# A helical minibinder against a Paenibacillus DUF1572 protein

The starting design is a 92-residue minibinder that lays two helices across a largely helical face of a DUF1572 domain-containing protein from Paenibacillus.

Target sequence: MKKFEEIRTRTLLVLNQLSDDEVNWRPNESSNSISNLVVHIRGNVDERISNGILHNNKIRNRQMEFESIKKSKQELIEITNETYVEVIETIENMSKAAWHETQLVRNKERTNLDMLLQCAAHFSEHLGQIMYIGKLIKNEDYITTSIPKKVI

Starting design: HHHYFDGLENPMFVEFLEFALDVSEEPQQNLGEEEFEQALKDMYELLSDFFKVVIKQGVVSEEEVKNFFKAFEEGVLEEFGVDLNMEFDLNQ

The predicted pose of the binder on its target:
């Protein structure tokens, strides 16, 4: 589960470089802010894990995740920590039988294994988007969260 | 159905790869070439970490997972021109 912790810590490293205004900045009207992406990751985990596996009956409005929202940096830090802690603990505490249990997704039965596999892909994609937006904002002042590809 | 799926018997893995390699239902946003390649590598590593847990629990076999990663690398190379050059090792 070390790589799941890395995604959490790398997300926090981007957030900590930014101001409250910058975390809500959108590149254009059709693009997401970092705040949109963090809230969207939380919403996906609410549906697939909190509701689908843990049965917590969370309310999710997916459409609002991509609209103009305003979150403080501290709120996003708290959301990020809570999201990935829940994911890691759920995976680590899953029984063998629970992996084969199903939930309905768009009128198809899908196993919890399938849903967590898709969550993993979702996290890596959105981390890339979060880092890219951080780089757009900070430019030369951006502090890299991973080893650069061309390290000598 | 893509030819790099031909070694995959688990329909859940085929469906996942179609999602990961095709246009997502999620809102699209510009991503730099370097960030995209890093996201694919991060995805491989994250999936590797996940599959080690579920193999040890007996949910999937190591053979199934090795076939999945072979298909994933082939699909990423064909669709995006990115050579991940990564290896799945249960003991790492």

The binder's first helix sets M12 and F16 against a target patch running from L113 to A121. Its second helix places L46 and F50 among hydrophobic target residues that include F4, I7, W99 and L117, while its acidic side chains pair with target K3, R10 and K135. All structures and changes in binding described here are computed, not measured.

Each variant is made from the current lead, the best design up to that point, and compared with it. Mutations are always in the binder.

## The helical faces and their edges

The first variant is F16->Q/E26->Q/L46->F. In the current lead, F16 rests on target L117, Q118 and A121, E26 has no stable partner, and L46 lies against target K3, F4, I7 and A120. Relative to that design, predicted binding deteriorates.

The binder shifts its position. Q26 gains a hydrogen bond to target E125, but Q16 only grazes target D114, and F46 keeps just target K3 and I7. Lost hydrophobic packing is a likely cause, though no single mutation can be blamed.

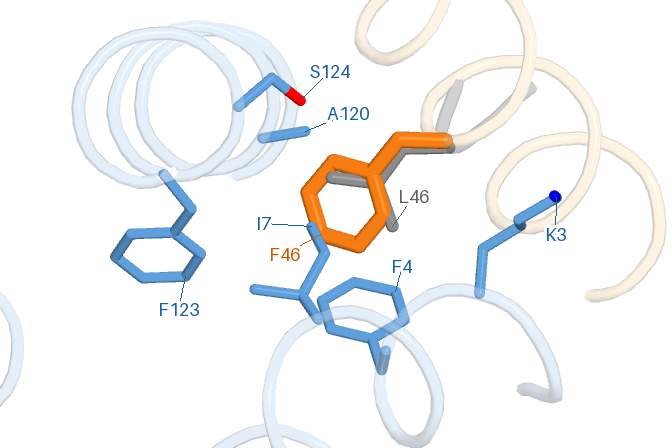
L46->F is shown near target K3, F4, I7 and A120, with the old side chain gray, the new one orange and the target's residues blue. These views use one predicted model apiece and draw its polar contacts as dashes; only those that persist from model to model count as bonds in the text.

In E26->R/Q29->N/V59->K, the unengaged E26 changes along with Q29, which meets target S31 and N32, and V59, a loop residue resting on target W99. One would expect this variant to bind far more weakly than the current lead. It cannot be placed reliably on the target, so its contacts are unknown. A lysine near target K96 could be repelled, but that is conjecture.

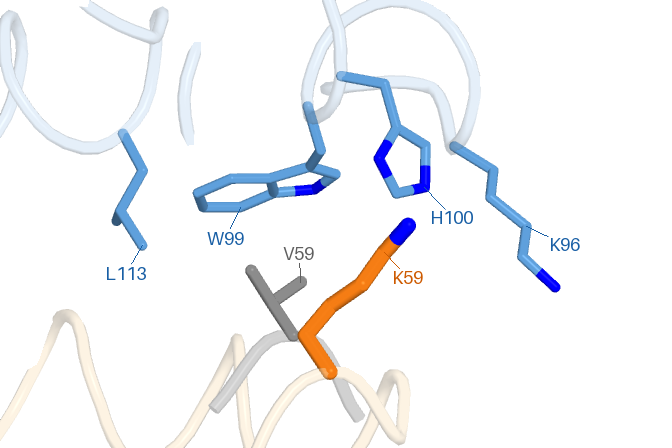
V59->K is shown with target K96, W99, H100 and L113.

Q28->R/M43->R/D49->K introduces three positive charges. Q28 has no lasting contact, M43 lies on target A121 and S124, and D49 hydrogen-bonds to the backbone of target K2 and K3. For this variant, modelled binding deteriorates sharply, and again no dependable arrangement emerges. Backbone NH groups at the start of a helix favor acceptors such as aspartate, so lysine may be a poor match there, although either arginine could also contribute.

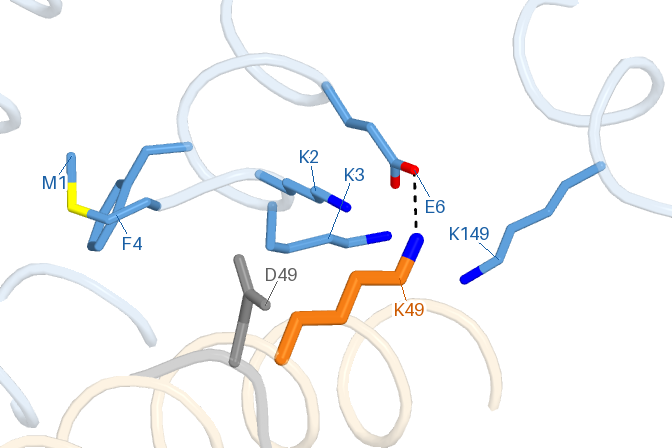
D49->K is shown beside target M1, K2, K3 and F4.

L31->I/D49->Y/F51->V alters the same aspartate, together with L31, a loop residue against target G128, Q129 and Y132, and F51, which touches target L117. Compared with the current lead, predicted binding weakens. Y49 leans on target K3 without the backbone hydrogen bonds, I31 loses target Y132, and V51 scarcely reaches target L117. Any of these losses could matter, and the starting design remains the lead.

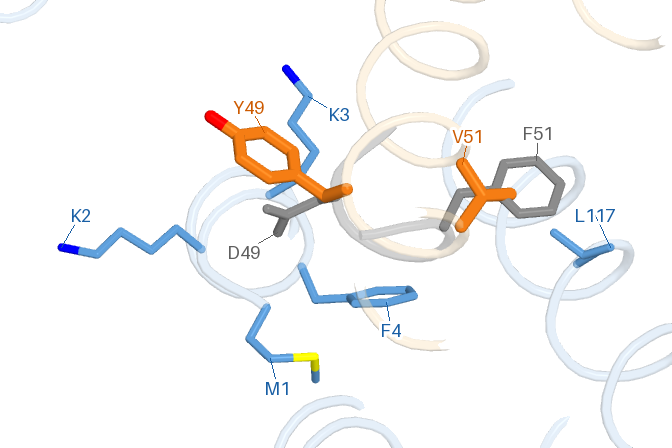
D49->Y and F51->V are shown with target M1 through F4 and L117.

## The hydrophobic pocket and its surroundings

F50->I changes a second-helix residue that sits among target F4, I91, W99, L113, L116 and L117. One would expect this variant to bind much more tightly, and it becomes the current lead.

Isoleucine keeps all those partners except target L113. Next door, binder D49 gains a hydrogen bond to the backbone of target F4, although binder F13 and M43 give up some packing. The smaller side chain plausibly lets the helix settle more comfortably against the target.

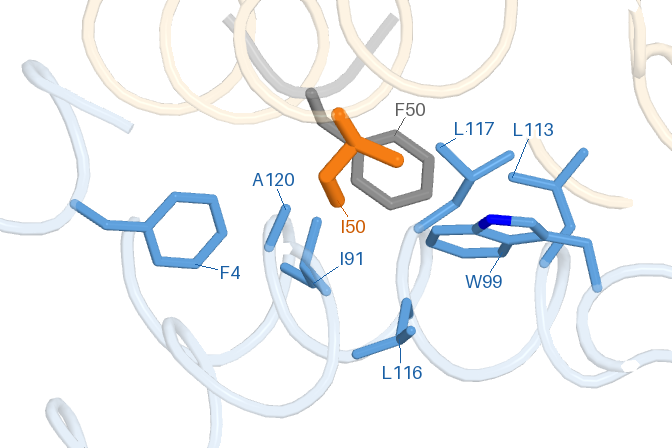
F50->I is shown among target F4, I91, W99, L113, L116 and L117.

I50->W puts the largest aromatic side chain where isoleucine touches target F4, I91, W99, L116 and L117. For this variant, computed binding deteriorates greatly. Tryptophan reaches target L113 but loses target F4, and binder D49 loses its bond to that residue's backbone. This suggests that bulk here disturbs the seating of the neighboring residue.

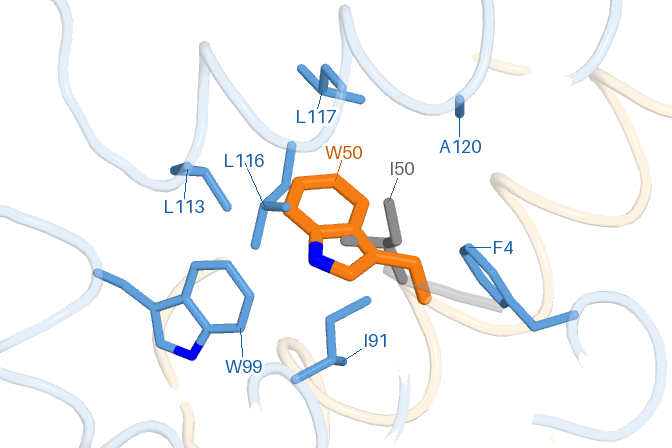
I50->W is shown among target F4, I91, W99, L113 and L117.

On the first helix, M12->F replaces a methionine lying across target L113, D114 and L117. Relative to the current lead, predicted binding is essentially unchanged, and the mutation is not kept. The phenylalanine finds no consistent partner, while binder P27 picks up target F66 and binder Q29 bonds to target N32. Either the methionine contributes little or these gains compensate.

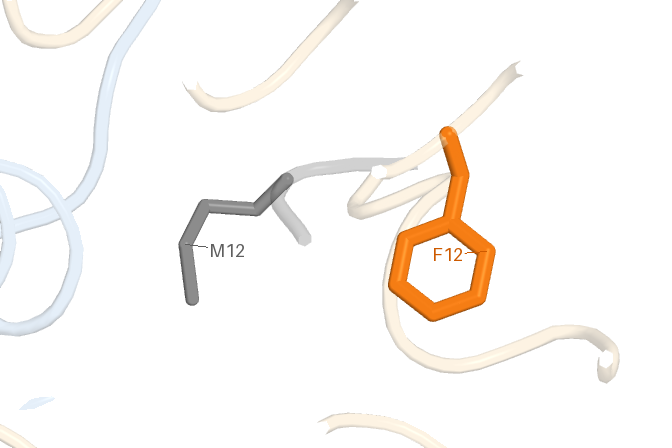
M12->F is shown with the old binder laid onto the new pose and no target residue near enough to draw.

E15->D/I50->F/V59->M changes the pocket isoleucine along with E15, which forms a salt bridge to target K108, and V59, which touches target K96 and W99. The expectation is that this variant binds far more weakly.

D15 retains the salt bridge, M59 extends to target H100 and L113, and F50 again reaches target L113, while binder D42 loses target K3. The earlier comparison of phenylalanine with isoleucine suggests that position 50 could account for the decline by itself.

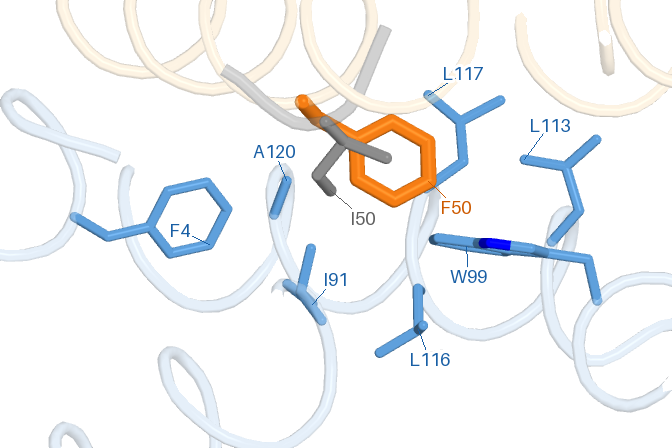
I50->F is shown among target F4, I91, W99, L113 and L117.

F19->L/L46->R/I50->V involves both helices. Besides the pocket residue, it replaces F19, which touches target Q118, and L46, which contacts target K3, F4, I7, A120 and S124. For this variant, binding is predicted to deteriorate.

L19 keeps its partner, and V50 retains target F4, W99 and L117. R46 bonds to the backbone of target K3, but loses target A120 and S124 and approaches the like charge of target R10. The binder shifts, and its M12 loses its packing. A positive charge may be unwelcome in this mostly nonpolar site.

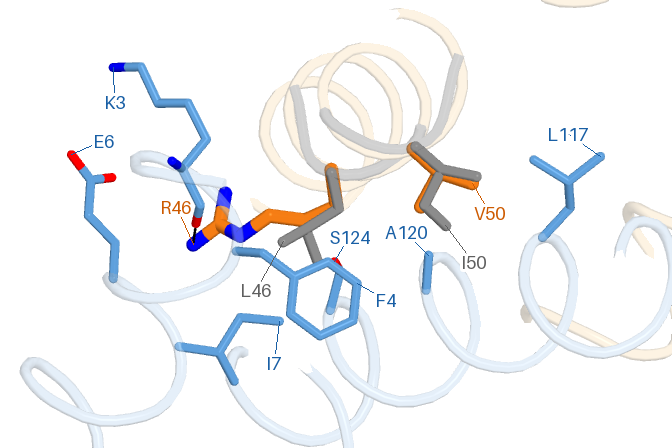
L46->R and I50->V are shown with target K3, F4, I7, L117 and A120.

I50->V alone trims one carbon from the side chain lying between target F4, I91, W99, L116 and L117. Against the current lead, modelled binding holds about level, and isoleucine stays. Valine gives up target I91 and L116, so a compact branched shape seems more important than touching every wall. The preceding decline therefore probably involves F19->L, L46->R or both.

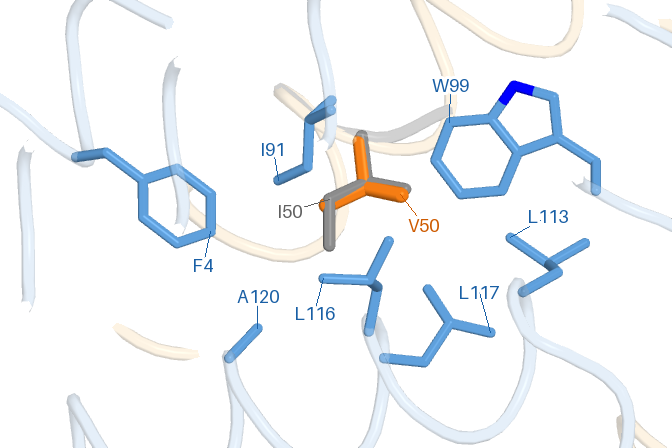
I50->V is shown among target F4, I91, W99, L116 and L117.

D49->E lengthens the side chain that hydrogen-bonds to the backbone of target K2, K3 and F4. One would expect this variant to bind about as tightly as the current lead, which keeps aspartate. Glutamate makes the same bonds and also lies against target K2, so the site apparently accommodates the extra length.

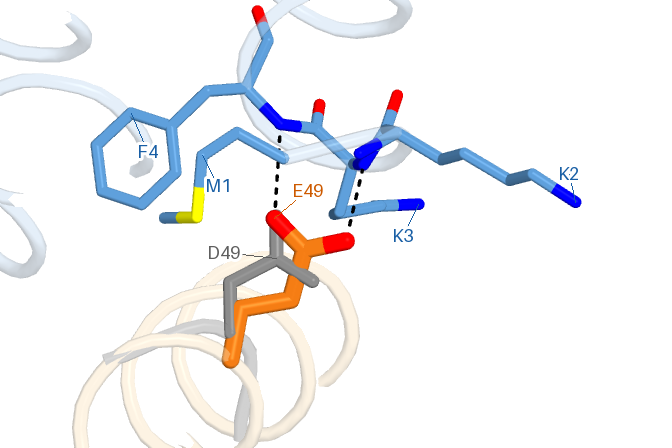
D49->E is shown beside target M1, K2, K3 and F4.

V54->A shortens a second-helix residue touching target W99 and L113. For this variant, predicted binding stays much the same, and valine is retained. Alanine keeps only target W99. Binder M12 loses its packing, while binder F19 gains contacts with target R110, D114 and Q118, which may offset the losses.

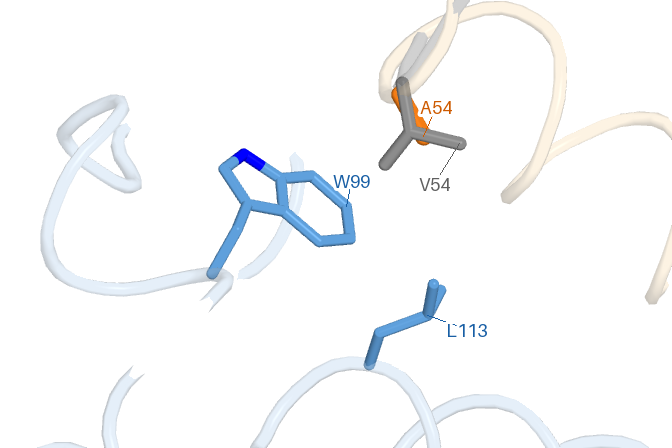
V54->A is shown with target W99 and L113.

## The polar rim

P27->M/N30->E/G58->E changes the end of the first helix and the loop after the second. P27 has no settled contact, N30 brushes target Q129 and Y132, and G58 just reaches target K96. Relative to the current lead, predicted binding improves, and all three mutations are carried forward.

M27 now lies against target E125, as does binder V23. E30 hydrogen-bonds to target Q129 despite the nearby negative charge of target E125, while E58 still only skims target K96. Closer engagement of the first helix is a reasonable explanation, but the individual contributions are not separated.

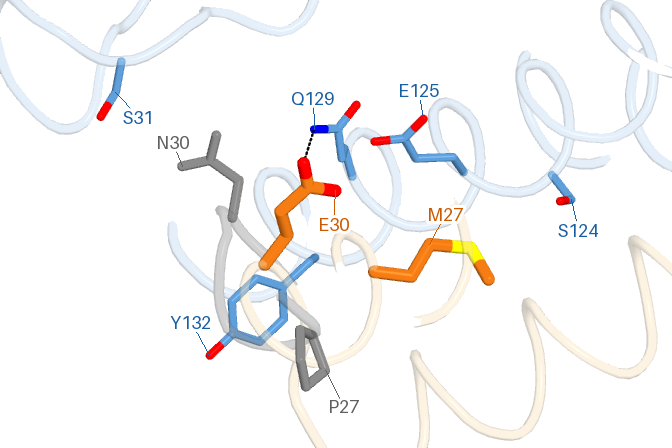
N30->E and P27->M are shown with target E125, Q129 and Y132.

Q57->E replaces an amide, at the end of the second helix, that hydrogen-bonds to target W99 and the backbone of target M94. One would expect about equally tight binding, and the lead is unchanged. Glutamate loses both bonds and makes only glancing contact with target K96 and W99. Binder V53 gains target W99, but binder E34 loses its salt bridge to target K135. The contacts do not explain why the outcome is neutral.

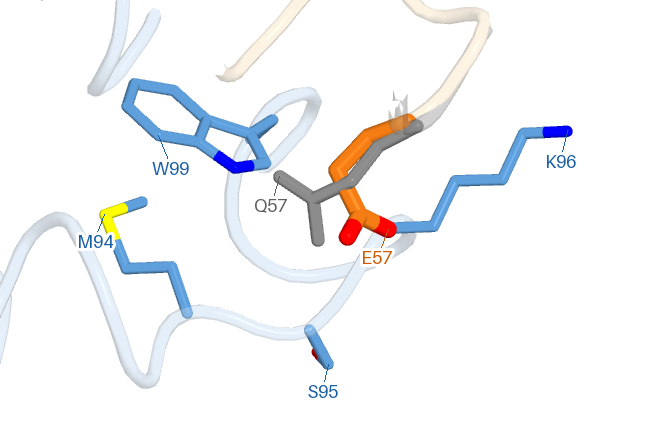
Q57->E is shown with target M94, S95, K96 and W99.

D49->N removes the charge from the residue bonded to the backbone of target K2, K3 and F4. For this variant, computed binding remains about the same, and aspartate stays. Asparagine keeps the bonds to target K2 and K3, which suggests that accepting hydrogen bonds matters more here than carrying a charge.

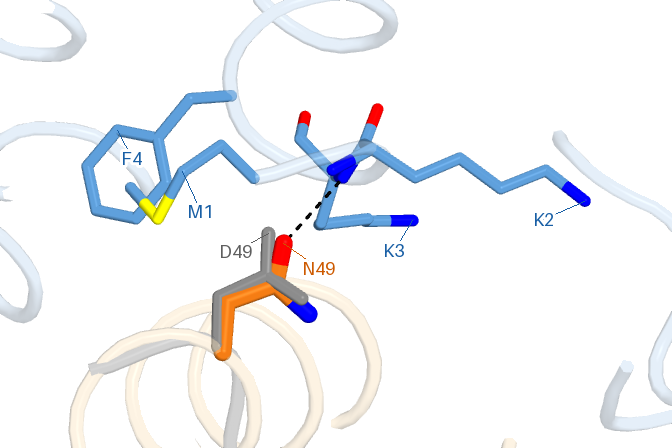
D49->N is shown beside target M1, K2, K3 and F4.

## The interface as a whole

The best design carries P27->M/N30->E/F50->I/G58->E. It is predicted to bind far better than the starting design, and its interface is modelled with confidence.

Final design: HHHYFDGLENPMFVEFLEFALDVSEEMQQELGEEEFEQALKDMYELLSDIFKVVIKQEVVSEEEVKNFFKAFEEGVLEEFGVDLNMEFDLNQ

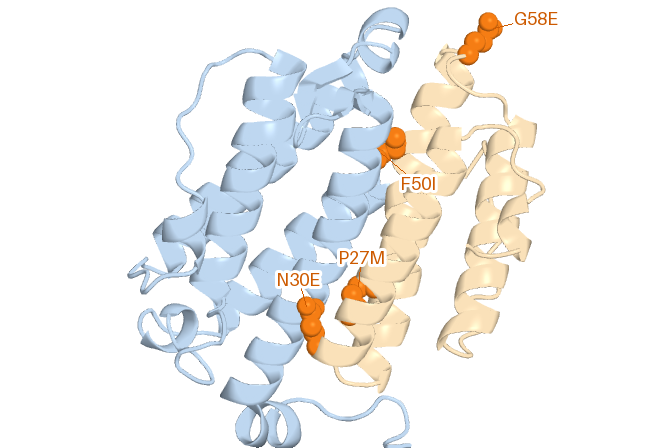
The final complex is shown with the target pale blue, the binder pale orange and the side chains that differ from the start as orange spheres.

Most clearly, the predictions favor a compact, branched hydrophobic residue at binder position 50, facing target F4, W99 and L117. Isoleucine and valine both suit it, whereas phenylalanine and tryptophan fare much worse. Position 49 appears to want a hydrogen-bond acceptor for the target's N-terminal backbone, with aspartate, glutamate and asparagine serving alike.

Evidence from combined mutations is less direct. It favors keeping binder F16 and L46 as hydrophobic contacts, and placing M27 and E30 against target E125 and Q129, with E58 in the loop. It argues against positive charges at binder positions 43, 46, 49 and 59, and against tyrosine at 49. Positions 12, 54 and 57 each tolerate the one substitution tried, with little predicted gain or loss.